The target is acyl-CoA thioesterase from Actinomycetota.

Target sequence: MTDVDLTDPGGYRHWVAETVRFSDTDMVGHVNNVAFAAYVETGRVAYGMALASEAFDAGTRLNVVLRRLELDFVAEAHYPARLRVGSRLLRLGRTSYTIGTGVFADDRCLATSVGVLVVVGPDGPMPIGGRAREVMTAALP

Starting minibinder sequence: SGEELALIYKLMDEFERLMIARYAAKGEELTEKDYNELFAAVEKKFGVSLDDFKGYNLKAIFKKAGRAYWKEINN

Predicted starting complex, target first:
Amino acid sequence: MTDVDLTDPGGYRHWVAETVRFSDTDMVGHVNNVAFAAYVETGRVAYGMALASEAFDAGTRLNVVLRRLELDFVAEAHYPARLRVGSRLLRLGRTSYTIGTGVFADDRCLATSVGVLVVVGPDGPMPIGGRAREVMTAALP
Amino acid sequence: SGEELALIYKLMDEFERLMIARYAAKGEELTEKDYNELFAAVEKKFGVSLDDFKGYNLKAIFKKAGRAYWKEINN
């Protein structure tokens, strides 16, 4: 199935809260599009940390870089607002993985995102293996 | 300008911080006197006058945000 509906809040099990700050808005009263990238990042980073926490002992983590970020702006947000950001693993490759994200006010989707991350070691992209691969494979739909 | 806009966003952040704290302490809708006190505090911290930003009515923008915040915490 290649058509995952990221706008459906039922498709996510990992959630974090975000709050729209006044400085996230323009003087017209709308949340700036760039602010959604930050909300998405909050969810993506928290989800990555949760996966790492399951895979490794405390203090161990994979070094990752964001290779590609896609954002789709579905509806406008206004100040103030409380948001929840859902994340899910969409794909697991050899050195990379893809996270889908949805930004919601209650059940109303405001934005979705697809991010491709690459695990890097001292010599560049590094294979995802061992316990990390087991944890991430179990997180796939 | 980019520098002016960056400063405006800092003023917005500080106003929000003070406004939320004032609501937490007061528990009532802010009055014109309350807003004028918050504006003065922001102006003092940054060494500016909110009236000096041509093309922007910052005090009106800040009051609108404060009223929206009050409605949110009372719904």

All structures, and all verdicts on whether a change strengthens, weakens or preserves binding, are computed rather than measured.

## Variant 1

Q: The binder's Ile8 rests against the target's Met27, and its Tyr69 grazes the target's Tyr79 and Pro80. What do I8M and Y69W do?

A: Predicted binding is about the same, so the starting design remains the incumbent. Met8 still meets Met27, and Trp69 lies against Pro80. Both changes keep the side chain's general character, which may explain the tolerance.

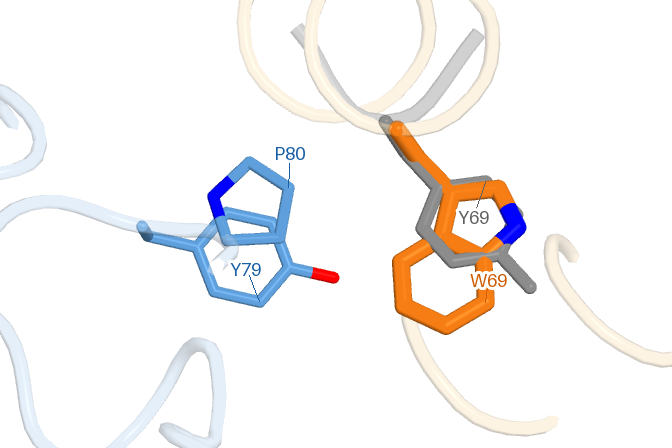
Y69W near target Tyr79 and Pro80, with the old side chain gray, the new one orange and target residues blue. The close-ups each come from a single predicted structure, whose polar contacts are dashed; only those that persist from model to model count as bonds in the text.

## Variant 2

Q: Binder Glu16, in helix 1, touches target Arg21, Phe22 and Tyr79, hydrogen-bonding to Tyr79 and the Phe22 backbone. Tyr56, in a binder loop, contacts target Met27. How do E16T and Y56F fare?

A: The variant ranks far lower, with no reliable bound arrangement. Threonine is probably too short to reproduce glutamate's hydrogen bonds, though losing the Tyr56 hydroxyl could also matter.

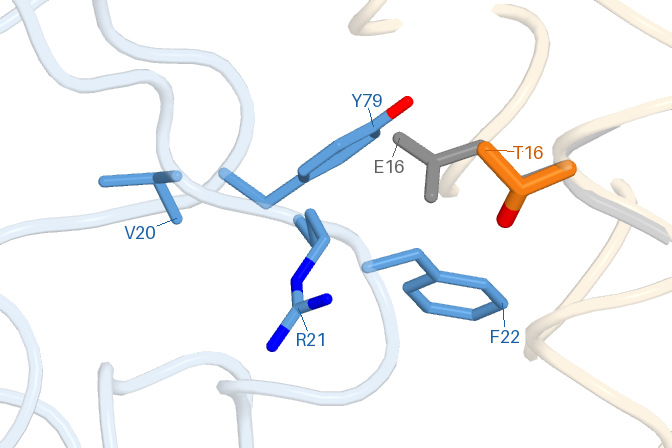
E16T, overlaid on the incumbent's pose, near target Arg21, Phe22 and Tyr79.

## Variant 3

Q: Binder Phe15 leans on target Phe22, Glu16 hydrogen-bonds to Phe22 and Tyr79, and binder Glu72 meets target Pro80. What follows from F15W, E16Y and E72D?

A: A large predicted loss follows, and the binder's placement becomes uncertain. Bulkier rings may crowd Phe22 while sacrificing the glutamate's bonds, but the three effects cannot be separated.

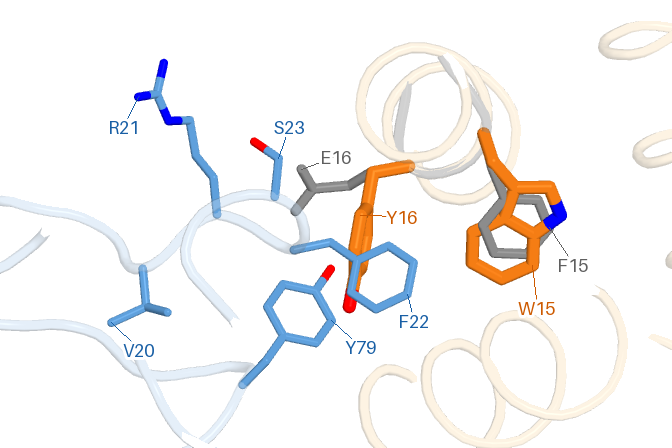
E16Y and F15W, overlaid on the incumbent's pose, near target Arg21, Phe22 and Tyr79.

## Variant 4

Q: Neither Ser1 nor Tyr23 of the binder touches the target consistently. What do S1G and Y23I do?

A: The variant ranks about level, and the incumbent stays. Neither new residue makes steady contact, which likely explains the result, although binder Tyr69 now settles against target Pro80.

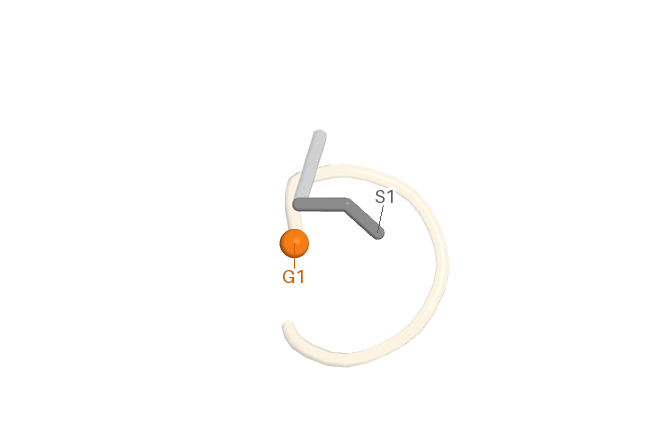
S1G, with no target residue close enough to show.

## Variant 5

Q: Binder Ile61, in helix 3, sits against target Phe22 and Met27. What is the effect of I61L?

A: It is predicted to destabilize the complex severely, leaving no dependable docking geometry. Leucine matches isoleucine in size and greasiness but branches farther from the backbone, suggesting that exact shape matters here.

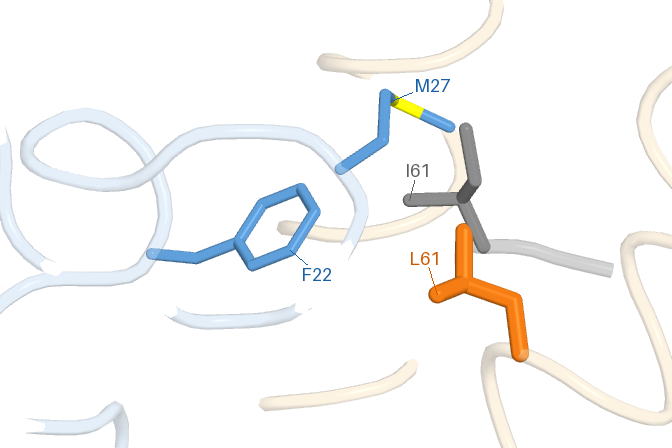
I61L beside target Phe22 and Met27.

## Variant 6

Q: Binder Glu16 hydrogen-bonds to target Phe22 and Tyr79, while binder Ile61 contacts target Phe22 and Met27. How do E16I and I61S fare?

A: The variant is predicted to bind far worse and cannot be placed with confidence. Isoleucine's side chain cannot hydrogen-bond, and serine offers little nonpolar surface, so either change could be responsible.

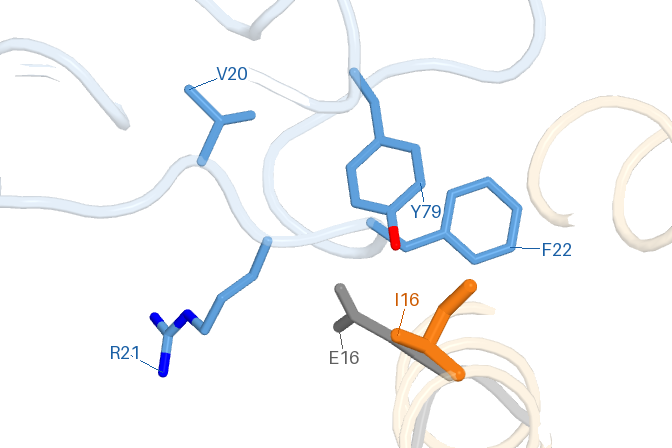
E16I, overlaid on the incumbent's pose, near target Arg21, Phe22 and Tyr79.

## Variant 7

Q: Binder Ala68 brushes target Tyr79 and Pro80. What happens when A68D accompanies I61L, at the contact with target Phe22 and Met27?

A: The pair is expected to hurt badly, and no trustworthy complex emerges. I61L does this alone, so little can be inferred about Asp68 except that it offers no rescue.

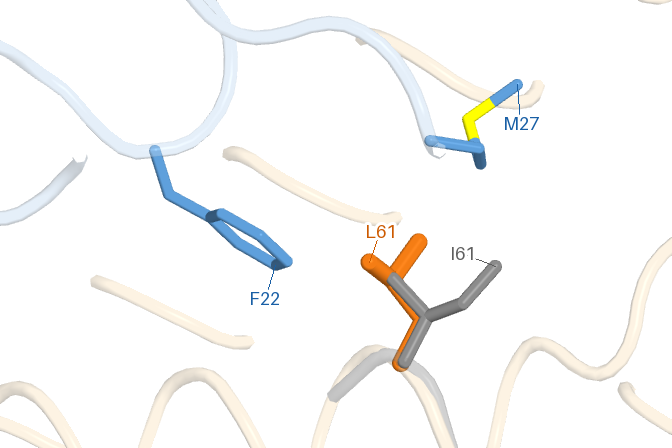
I61L, overlaid on the incumbent's pose, beside target Phe22 and Met27.

## Variant 8

Q: Binder Met12, in helix 1, nestles among target Phe22, Ser23 and Met27. What does M12R do?

A: It ranks far lower, and its contacts cannot be assigned reliably. Arginine's broad, rigid guanidinium group may fit poorly against this stretch of the target.

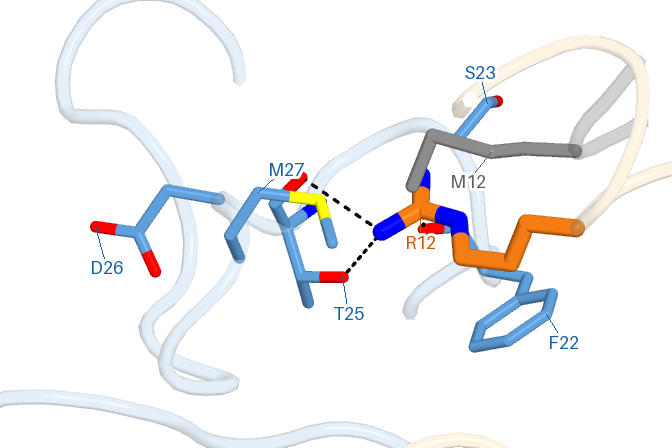
M12R among target Phe22, Ser23, Thr25, Asp26 and Met27.

## Variant 9

Q: Binder Leu5, early in helix 1, skims target Met27. What comes of L5F?

A: Predicted binding is essentially unchanged, and the change is not kept. Phe5 also only skims Met27, so the position may be too peripheral for a larger ring to add much.

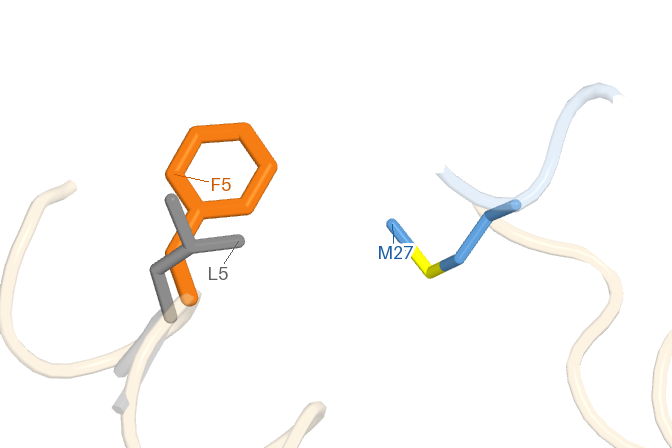
L5F near target Met27.

## Variant 10

Q: Binder Tyr9 lies against target Ser23, while binder Leu11 and Asn57 make no lasting target contact. How do Y9H, L11M and N57D fare?

A: The variant is predicted to bind better and becomes the incumbent. His9 touches Ser23 only lightly, and Met11 and Asp57 still lack steady contacts. The contacts do not explain the gain, and no single change can be credited.

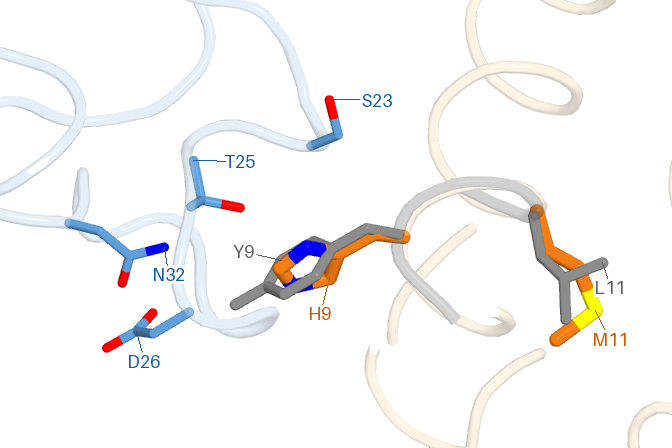
Y9H and L11M with target Ser23, Thr25, Asp26 and Asn32.

## Variant 11

Q: In the incumbent's helix 3, Ala65 meets target Phe22 and Tyr79, while Tyr69 and Glu72 rest on target Pro80. What do A65Y, Y69L and E72D do?

A: Together they bring a large predicted loss, with no well-defined binding mode. Tyrosine may overfill the space that suits Ala65, though the other changes could contribute.

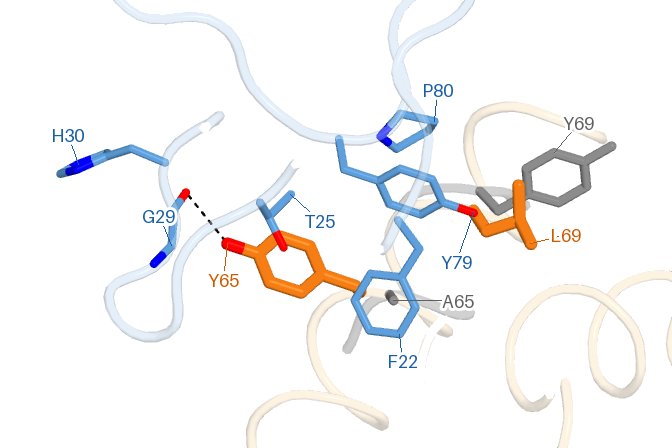
A65Y and Y69L near target Phe22, Tyr79 and Pro80.

## Variant 12

Q: Binder Met12 still contacts target Phe22, Ser23 and Met27. What is the effect of M12K?

A: It is predicted to stabilize the complex and joins the incumbent. Lys12 keeps the Phe22 and Ser23 contacts and hydrogen-bonds to the backbone of target Thr25 and Asp26, although both it and binder Ile61 give up packing against Met27. Lysine's slender chain probably stands in for methionine, while its compact charged tip reaches backbone carbonyls where arginine's broader one may not fit.

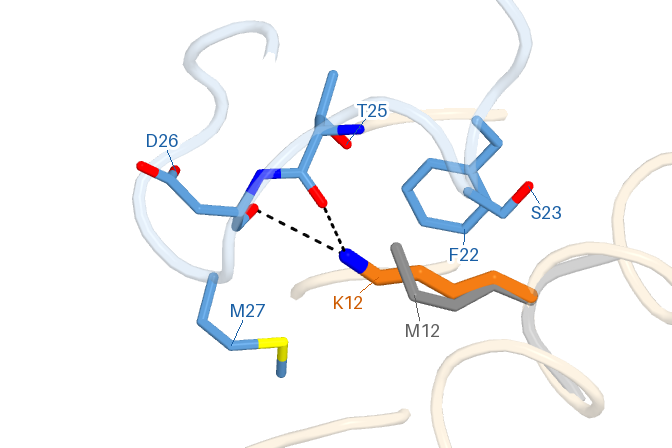
M12K among target Phe22, Ser23, Thr25, Asp26 and Met27.

## Variant 13

Q: Binder Asp13 hydrogen-bonds to target Ser23, and binder Phe15 presses against target Phe22. What follows from D13G and F15V?

A: The variant ranks lower than the incumbent. Gly13 loses the hydrogen bond and scarcely reaches Ser23, while Val15 still contacts Phe22. The missing bond, the smaller nonpolar surface or the poorer helix-forming tendency of both residues could account for it.

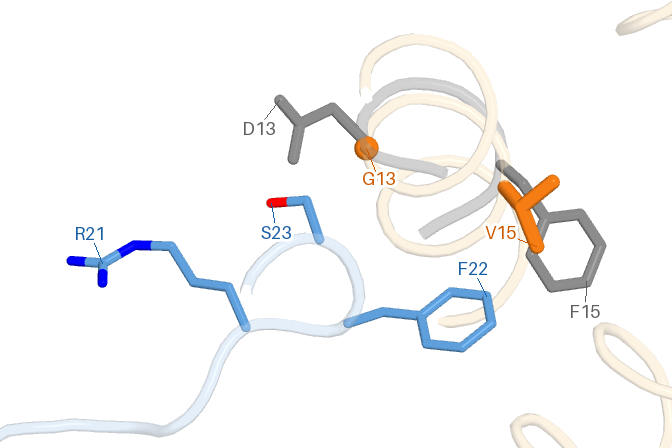
D13G and F15V near target Arg21, Phe22 and Ser23.

## Variant 14

Q: Binder Ile8 contacts target Met27; binder Lys12 touches target Phe22 and Ser23 and bonds to the Thr25 and Asp26 backbone; binder Ala68 grazes target Tyr79 and Pro80. How do I8L, K12F and A68E fare?

A: They are expected to hurt greatly, and the modelled placement is unreliable. Phenylalanine cannot make lysine's hydrogen bonds and may be too wide, but its effect is not isolated.

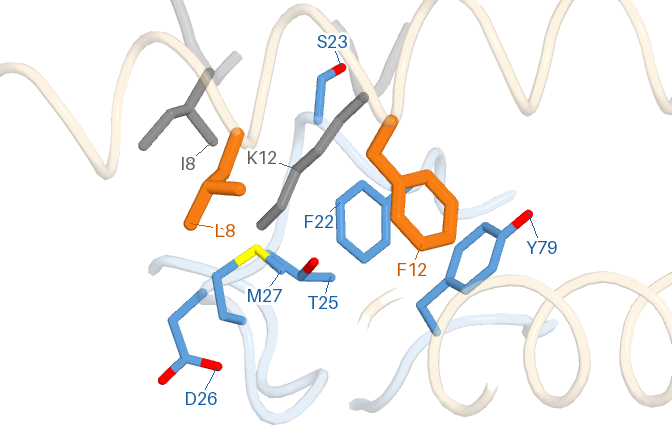
K12F and I8L near target Phe22, Ser23, Thr25, Asp26 and Met27.

## Variant 15

Q: Binder Glu16 hydrogen-bonds to target Tyr79 and the Phe22 backbone, and binder Phe62 also abuts Phe22. What do E16F and F62H do?

A: The variant is predicted to bind much worse, with no convincing docked structure. It removes the carboxylate and makes a neighbor of Phe22 more polar, either of which could be costly.

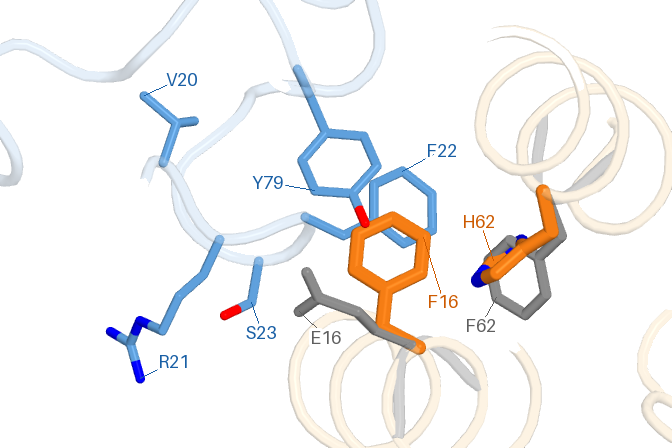
E16F and F62H, overlaid on the incumbent's pose, near target Arg21, Phe22 and Tyr79.

## Variant 16

Q: Binder Ser1 has no steady target contact, while binder Glu72 touches target Pro80 and now forms a salt bridge with target Arg82. What comes of S1G and E72W?

A: The result is a predicted gain, and both changes enter the incumbent. Trp72 spreads across target Pro80, Ala81 and Arg82, and its broad ring plausibly outweighs the lost salt bridge. It is the likelier cause, though untested alone, since Gly1 makes no steady contact and was part of the neutral variant 4.

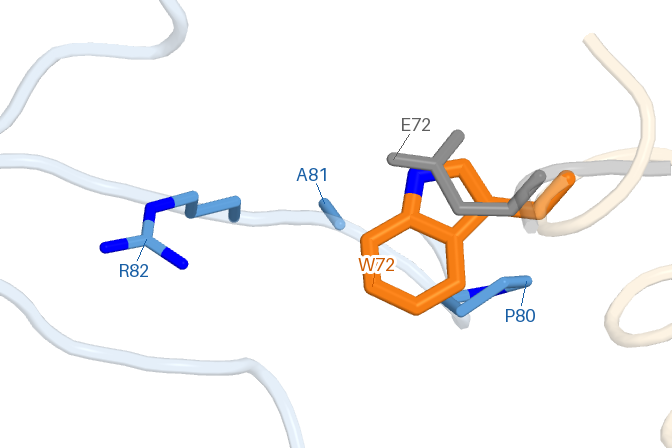
E72W beside target Pro80, Ala81 and Arg82.

## Variant 17

Q: In the binder's helix 3, Leu58 lightly touches target Met27, and Tyr69 now rests on target Tyr79. How do L58N and Y69A fare?

A: The variant ranks far lower, so the incumbent stands. Asn58 still grazes Met27 and Ala69 still meets Tyr79, but binder Ile8 loses its Met27 contact and binder Lys12 its bond to the target's Asp26 backbone. These indirect losses suggest that one or both original residues help position the helices.

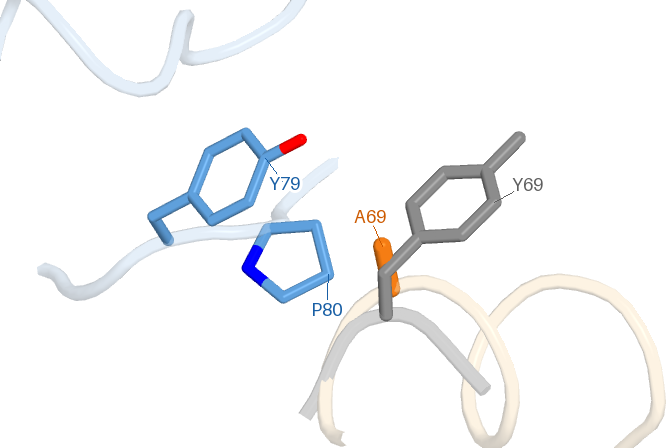
Y69A near target Tyr79 and Pro80.

## The final design

The best design is variant 16, which carries S1G, Y9H, L11M, M12K, N57D and E72W. It is predicted to bind far better than the start, with a confidently modelled interface.

Final sequence: GGEELALIHKMKDEFERLMIARYAAKGEELTEKDYNELFAAVEKKFGVSLDDFKGYDLKAIFKKAGRAYWKWINN

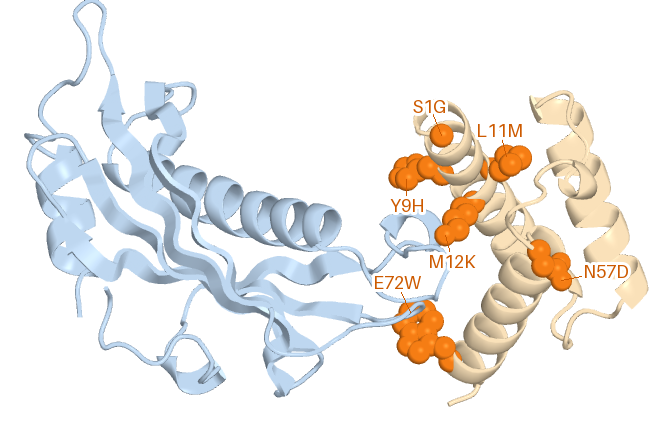
The final complex, with the target pale blue, the binder pale orange and side chains that differ from the start as orange spheres.

## What this target wants

The predictions favor surrounding target Phe22 with the binder's nonpolar Phe15, Ile61, Phe62 and small Ala65, while binder Ile8 and Tyr56 cover target Met27. Along helix 3, they favor aromatic rings at 69, against target Tyr79, and at 72, across target Pro80 to Arg82.

On helix 1, they favor hydrogen-bonding side chains: lysine at 12 for the target's Thr25 and Asp26 backbone, aspartate at 13 for its Ser23, and glutamate at 16 for its Tyr79 and Phe22 backbone.

The clearest things to avoid are leucine at binder position 61 and arginine at 12, each a large predicted loss alone. Every variant replacing Glu16 also ranks far lower, though each carries other changes. With the same caveat, the predictions discourage enlarging binder Ala65, trimming Asp13 and Phe15, and pairing a polar residue at 58 with a small one at 69.